# Antibody Fv design against a Eubacteriales sporulation protein

Target sporulation protein, possibly a single domain: MFLDEIKKSLKIENMEFASPVVTVFGKVGAAIEGHKGLLFFSDEEIRFKVKSRILSVSGKNLSLVETSERDAVISGIVEKVDYV

Starting Fv, with heavy (HC) and light (LC) chains each numbered sequentially: VH: DVQLQESGPSLVKPSQTLSLTCSVTGDSITNGKWSWIRKFPGNRLEYMGYVSYRGSTDYNPSLKSRISITRDTSKNQYYLDLNSVTTEDTATYYCANGDFDYWGQGTLVTVSA VL: DIVLTQSPATLSVTPGNSVSLSCRASQSINEALHWYQQKSHESPRLLIKAADVLASGIPSRFSGSGSGTDFTLSINSVETEDFGMYFCQQFYGQLFTFGGGTKLEIK

Predicted starting complex, target first:
């Protein structure tokens, strides 16, 4: 129900327009769906290539718990998510 | 619109400390990273380091014993101190944000007796 | 340190023609490479981010390609305002490094 409401409010008819998706889980981490590769990694910033942009995740004690061609799981305190 | 402006002396004597200021308008230096880059005669660019929104720093290892980058958030300024300069430190010094999409105009600093 | 080698050192072109500039990295840097233009007496200007992303305000005649170790900056139909220095820069390693530059000059 809530996801369907988001799709309607944002007029998301094609899931390709919903990429990338970043979910921040409080102060324990984040999940990234729809990245196109890792560009940079440090314990204060991680950057991913996304379609036509660079996605930056900044914070403290960051590490990559899991990564695949399109997805990543970051542990640590996420403070900012930016396109750079 | 973000603008950066370098200021400081244009002439420094060997063994002294080179001190520069970057004044930032249009954004707060509590956002992102704030860098110093220099360009030597002969068009060689060298990344010097940054200070971050958290106040953390990261320095070029070749400069680590001599460099200090600090900030004053109340003035929205950040600073470069380079100790014990030699004539090899003569360069145009630039401040830039961490993504390098905004640069100051650059300031030539000559190290000469 | 990651060394970036740019070629040619100088490239002469008649306005209206197209050119390609090369940057080669000493190790794979994925797509973590920026391109800059610097005209005489000006600051560097970011042109291309992360190998192929056009920076804000940059004309579409500029484009970038490459991944790993070999990167290309292309300028379609060079204009007189495009003459100057072009630098590549990597941000993959802990120490960011620049290439030695390519001078684009009028033929």
């Amino acid at each position: 129900m809530f996801l369907d409401e988001i799709k309607k409010s944002l007029k998301i008819e094609n899931m390709e327009f919903a990429s990338p998706v970043v979910t921040v889980f409080g102060k324990v981490g984040a999940a990234i769906e729809g990245h196109k590769g890792l560009l940079f990694f440090s314990d204060e910033e991680i950057r991913f290539k996304v379609k036509s942009r660079i996605l930056s995740v900044s914070g403290k004690n960051l590490s990559l718990v899991e990564t695949s061609e399109r997805d990543a799981v970051i542990s640590g305190i996420v403070e900012k998510v930016d396109y750079v | 619109d973000v603008q950066l402006q370098e200021s400081g002396p244009s002439l420094v004597k060997p063994s002294q400390t080179l001190s520069l200021t970057c004044s930032v308008t249009g954004d707060s230096i509590t956002n992102g990273k704030w860098s110093w880059i220099r360009k030597f005669p002969g068009n060689r660019l060298e990344y010097m380091g940054y200070v971050s929104y958290r106040g953390s720093t990261d320095y070029n290892p070749s400069l680590k014993s001599r460099i200090s980058i600090t900030r004053d958030t109340s003035k929205n300024q950040y600073y470069l101190d380079l100790n014990s300069v030699t004539t090899e430190d003569t360069a145009t010094y630039y401040c830039a944000n961490g993504d390098f999409d905004y640069w100051g105009q650059g300031t030539l600093v000559t190290v000469s007796a | 340190d990651i060394v970036l080698t740019q070629s040619p050192a100088t490239l002469s072109v008649t306005p209206g023609n197209s050119v390609s500039l090369s940057c080669r990295a000493s190790q794979s840097i994925n797509e973590a490479l920026h391109w800059y233009q610097q005209k005489s007496h000006e600051s560097p200007r970011l042109l291309i981010k992360a190998a192929d992303v056009l920076a804000s305000g940059i004309p579409s005649r500029f484009s970038g390609s490459g991944s790993g170790t070999d990167f290309t900056l292309s300028i379609n139909s060079v204009e007189t305002e495009d003459f100057g220095m072009y630098f590549c820069q990597q941000f993959y390693g802990q120490l960011f490094t620049f290439g030695g530059g390519t001078k684009l000059e009028i033929k």

All structures here are computed, and every outcome is a prediction from the modelled interface, not a measurement.

## Variant 1

The thing to know about HC p.Tyr53Lys with p.Ser56His is that the pair sharply weakens predicted binding. In the starting design, these CDR-H2 residues hydrogen-bond to target Glu79 and Glu44, respectively. Lysine might seem to suit an acidic partner, but the variant cannot be placed reliably, so its contacts are unknown.

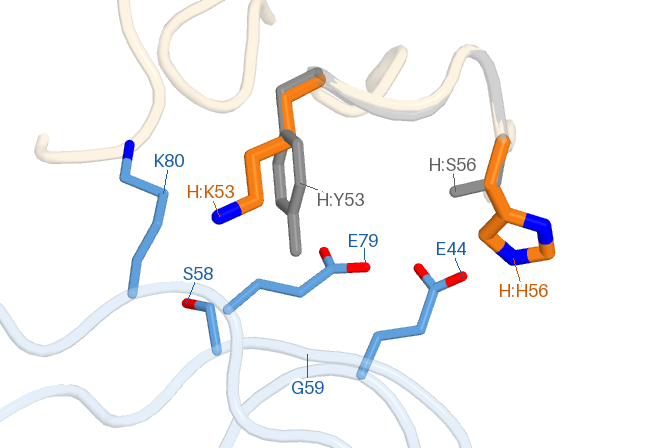
HC p.Tyr53Lys and p.Ser56His overlaid on the earlier pose near target Glu44 and Glu79, with old side chains gray, new ones orange and target residues blue. Here and below, any dashes link polar atoms that lie close in one sampled model; a bond that most other predictions lack is treated as absent in the text.

## Variant 2

For HC p.Asn31Arg with p.Tyr53Asp, the computed consequence for complex formation is a loss. Asn31 in CDR-H1 grazes target Lys80, whereas arginine finds no stable partner. Asp53 gives up the bond to target Glu79 and only brushes Lys80, perhaps because it is short and shares Glu79's charge.

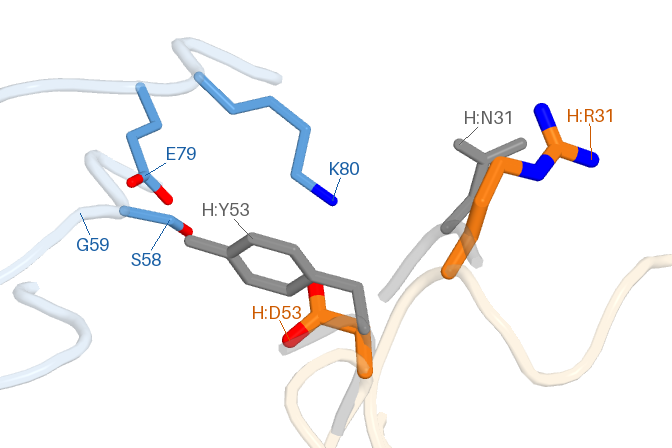
HC p.Asn31Arg and p.Tyr53Asp beside target Glu79 and Lys80.

## Variant 3

With HC p.Arg54Tyr and LC p.Ala50Glu, affinity is estimated to be far below that of the best design so far, still the starting one. HC Arg54 salt-bridges target Glu79 despite lying against like-charged Lys60. LC Ala50 nestles among target Leu39, Lys49 and Ile54. No dependable pose emerges; losing the bridge or crowding alanine's site could be responsible.

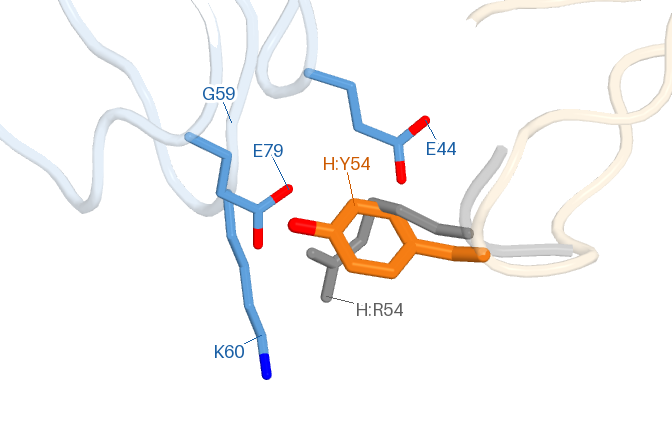
HC p.Arg54Tyr overlaid on the earlier pose near target Lys60 and Glu79.

## Variant 4

HC p.Lys33Leu and p.Asp99Asn together greatly weaken the modelled interaction. They remove salt bridges to target Glu45 and Arg47, respectively. Leucine offers no polar substitute, and asparagine keeps aspartate's shape without its charge. The variant's placement is uncertain.

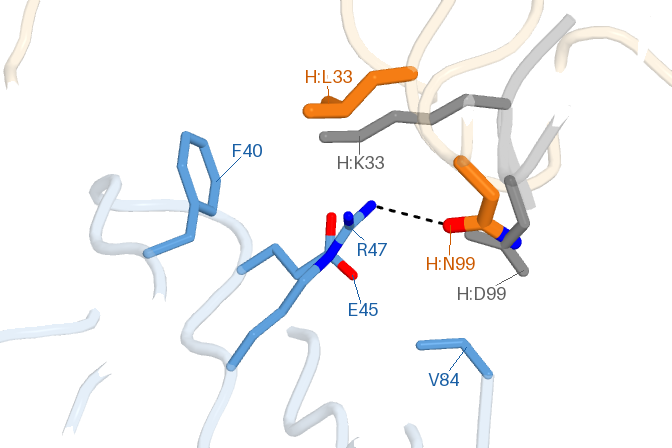
HC p.Lys33Leu and p.Asp99Asn with target Glu45, Arg47 and Val84.

## Variant 5

Combining HC p.Ser52Tyr and p.Tyr53Phe brings a large predicted loss. Ser52 only skims target Glu44, and tyrosine adds considerable bulk there. Phe53 keeps the ring but lacks the hydroxyl for bonding to target Glu79. Without a trustworthy pose, either swap may be the cause.

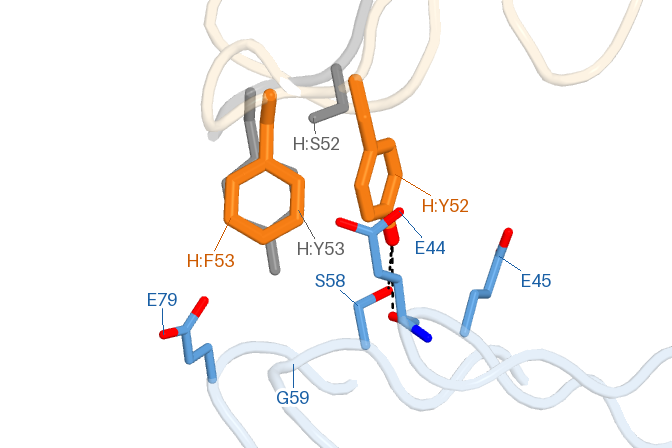
HC p.Ser52Tyr and p.Tyr53Phe near target Glu44 and Glu79.

## Variant 6

The variant carrying HC p.Asn31Val and LC p.Glu31Met has a much lower estimated affinity. HC Asn31 makes little contact, but LC Glu31 in CDR-L1 salt-bridges target Lys49, which neutral methionine cannot do. That may matter more, although the modelled complex is too uncertain to tell.

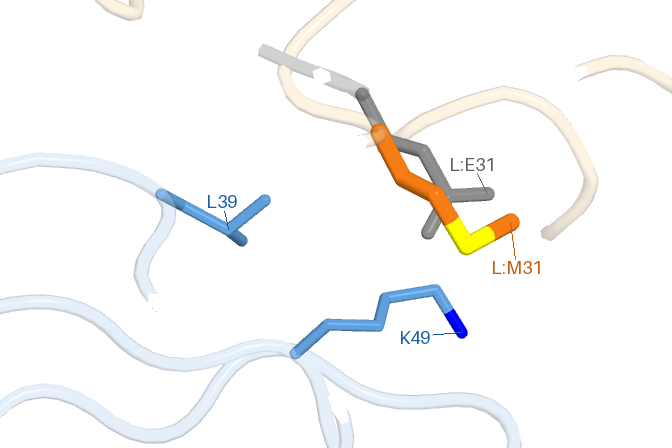
LC p.Glu31Met beside target Leu39 and Lys49.

## Variant 7

HC p.Asn31Tyr, HC p.Asp99Ser and LC p.Phe96Tyr markedly weaken predicted binding. Serine removes the charge paired with target Arg47, while the tyrosines add bulk near target Lys80 and a hydroxyl to the ring resting on target Phe40. No reliable pose separates these effects.

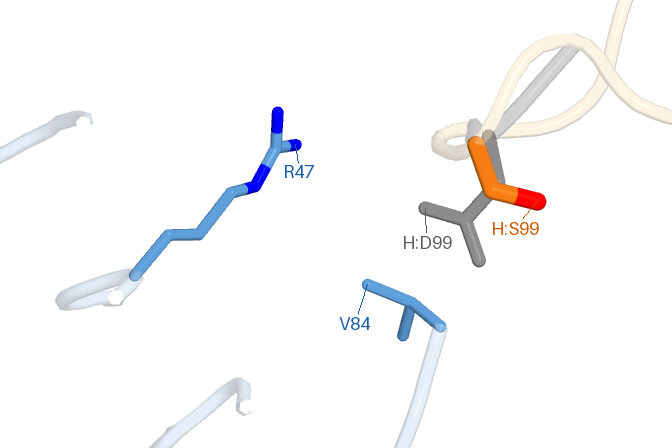
HC p.Asp99Ser near target Arg47 and Val84.

## Variant 8

For LC p.Ala32Thr with p.Phe96His, the computed result is a steep loss. The original residues lie against target Leu39 and Phe40, respectively. Both replacements are more polar, which may suit this hydrophobic patch poorly, but their contacts remain unresolved.

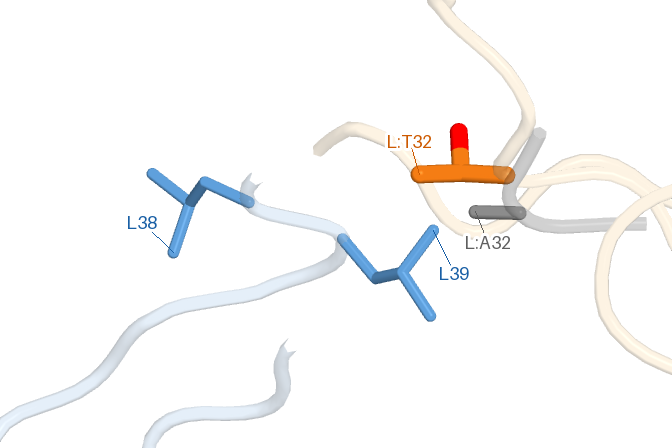
LC p.Ala32Thr beside target Leu38 and Leu39.

## Variant 9

With HC p.Gly98Trp and LC p.Val53Ile, estimated affinity is higher than that of the best design so far. Gly98 in CDR-H3 scarcely reaches target Arg47, while tryptophan lies against Phe40, Glu45 and Arg47. In CDR-L2, isoleucine extends valine's contact with target Ser52 to Lys49 and Arg53. Fuller packing plausibly explains the gain, and both swaps carry forward.

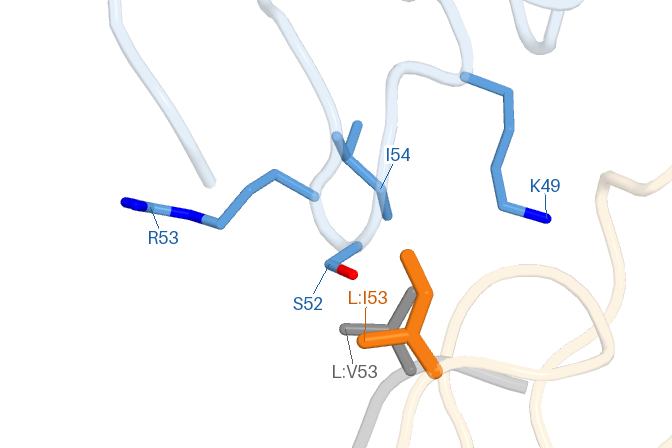
LC p.Val53Ile among target Lys49, Ser52 and Arg53.

## Variant 10

HC p.Ser56Asn, LC p.Glu31Leu and LC p.Gly93Val together weaken the predicted interaction relative to variant 9. HC Asn56 turns what is now a faint contact with target Glu44 into a hydrogen bond. LC Val93, like glycine, only grazes target Phe40, though LC Gln94 settles against it.

LC Leu31, however, trades the salt bridge with target Lys49 for nonpolar contact. LC Asn30 also loses its bond to the target Leu38 backbone, and LC Ala50 its packing against Lys49. These losses seem to outweigh the additions.

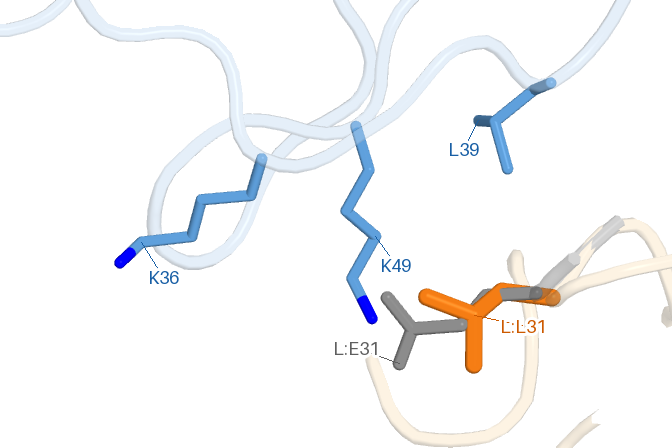
LC p.Glu31Leu near target Leu39 and Lys49.

## Variant 11

Pairing HC p.Tyr53Gly with LC p.Ile53Ser gives a large computed loss and no credible pose. Glycine removes the side chain bonded to target Glu79, and serine offers little of isoleucine's surface for target Lys49, Ser52 and Arg53.

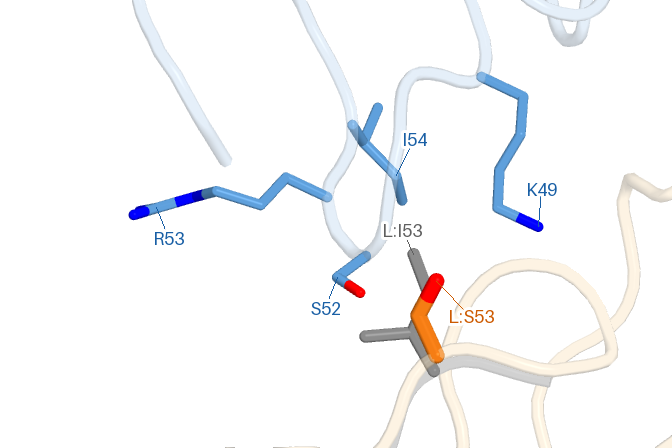
LC p.Ile53Ser near target Lys49, Ser52 and Arg53.

## Variant 12

Affinity with LC p.Glu31Arg and p.Tyr92Trp is estimated to fall far below variant 9's. Arginine reverses the charge facing target Lys49, so repulsion is plausible. Tryptophan enlarges a CDR-L3 residue that just brushes target Leu39 and Phe40. The new arrangement cannot be established.

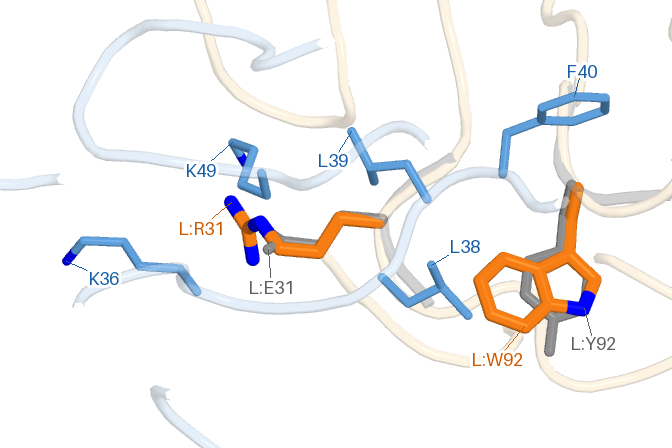
LC p.Glu31Arg and p.Tyr92Trp overlaid on the earlier pose near target Leu39, Phe40 and Lys49.

## Variant 13

HC p.Lys33Leu, LC p.Ile53Glu and LC p.Tyr92Leu severely weaken modelled binding, leaving the pose in doubt. HC Leu33 again offers target Glu45 no polar partner, and LC Leu92 removes an aromatic ring. LC Glu53 replaces hydrophobic packing with charge, and nearby target Lys49 and Arg53 do not rescue the combination.

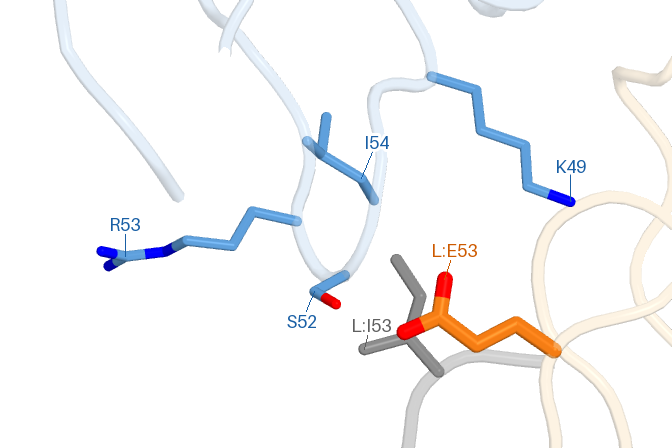
LC p.Ile53Glu beside target Lys49, Ser52 and Arg53.

## Variant 14

For HC p.Asp99Asn, LC p.Asn30Gln and LC p.Ile53Val, the prediction is a heavy loss, with no convincing pose. The starting design accommodates valine, so suspicion falls more on the missing salt bridge to target Arg47, or on lengthening the amide that bonds to the target Leu38 backbone.

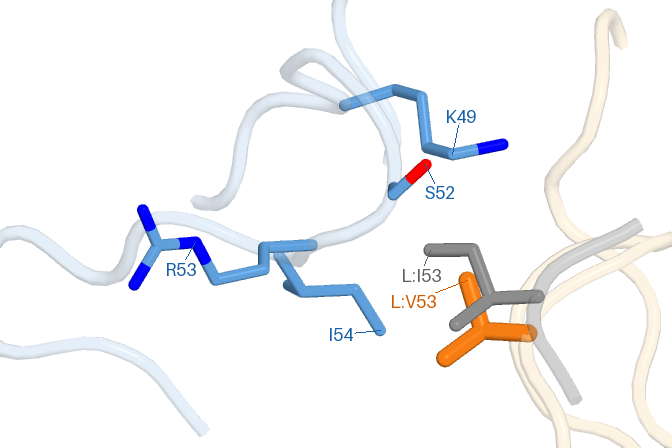
LC p.Ile53Val near target Lys49, Ser52 and Arg53.

## Variant 15

With HC p.Asn31Ser, HC p.Lys33Asn and LC p.Tyr92Phe, estimated affinity exceeds that of the best design so far. HC Ser31 gains a backbone hydrogen bond with target Lys80, which HC Tyr53 now also leans on. HC Asn33 replaces the salt bridge to target Glu45 with a hydrogen bond, suggesting that polarity suffices there. LC Phe92 keeps tyrosine's slight contacts. None is tested alone, and all three carry forward.

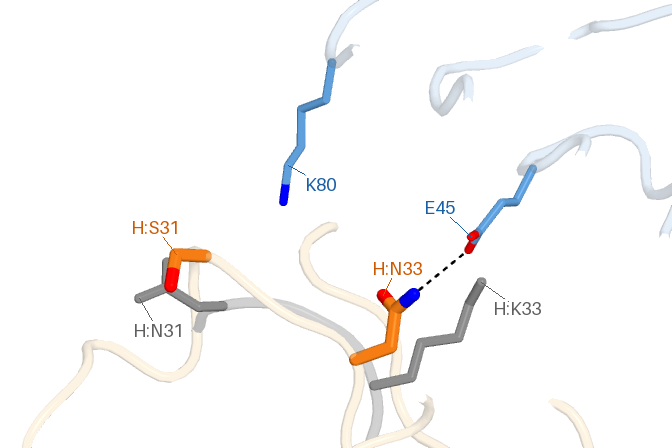
HC p.Asn31Ser and p.Lys33Asn with target Glu45 and Lys80.

## Variant 16

HC p.Ser31Asn, p.Ser52Thr and p.Trp98Gly leave predicted binding about level with variant 15, which is retained. Asn31 keeps the backbone bond with target Lys80, so that bond does not require serine. Tryptophan's packing and the Asn33 bond to target Glu45 disappear. Possibly in compensation, Thr52 hydrogen-bonds to target Glu44 and LC Phe91 meets target Phe40.

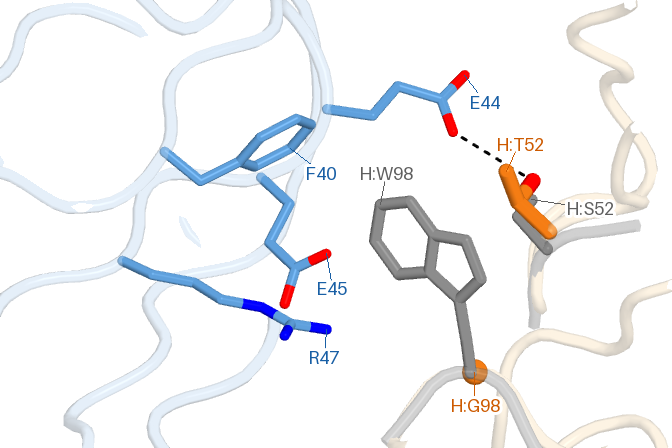
HC p.Ser52Thr and p.Trp98Gly near target Phe40, Glu44, Glu45 and Arg47.

## The resulting design

Variant 15 is best overall, carrying HC p.Asn31Ser, p.Lys33Asn and p.Gly98Trp with LC p.Val53Ile and p.Tyr92Phe. It is predicted to bind far better than the starting design, with moderate confidence in the interface.

Final sequence: VH: DVQLQESGPSLVKPSQTLSLTCSVTGDSITSGNWSWIRKFPGNRLEYMGYVSYRGSTDYNPSLKSRISITRDTSKNQYYLDLNSVTTEDTATYYCANWDFDYWGQGTLVTVSA VL: DIVLTQSPATLSVTPGNSVSLSCRASQSINEALHWYQQKSHESPRLLIKAADILASGIPSRFSGSGSGTDFTLSINSVETEDFGMYFCQQFFGQLFTFGGGTKLEIK

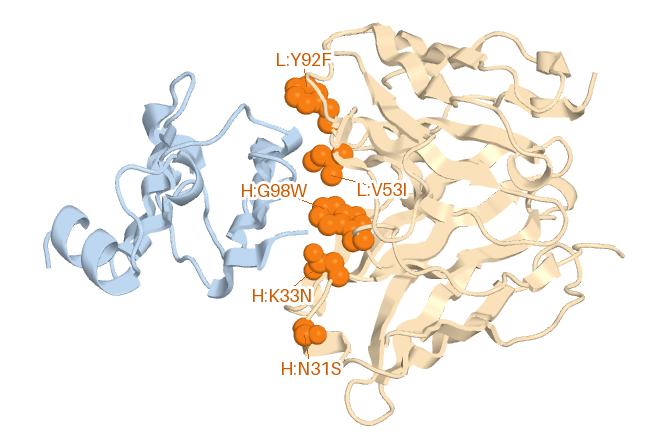
The final complex, with the target pale blue, the binder pale orange and side chains that differ from the start as orange spheres.

## What this target wants

The predictions favor complementary charges: HC Arg54 for target Glu79, HC Asp99 for target Arg47, and LC Glu31 and Asp52 for target Lys49. They also favor hydrogen bonding from HC Tyr53 to target Glu79, from a polar HC 33 to target Glu45, and from LC Asn30 to the target Leu38 backbone.

Target Leu39, Phe40 and Ile54 suit nonpolar partners: small alanines at LC 32 and 50, and aromatic rings at LC 91 and 96. Isoleucine at LC 53 and tryptophan at HC 98 add packing, although the tryptophan appears dispensable alongside other changes.

The predictions argue against replacing HC Tyr53, removing the charge at HC 99 or LC 31, placing leucine at HC 33, or making LC 53 polar. Every variant combines swaps, so each of these preferences is an inference.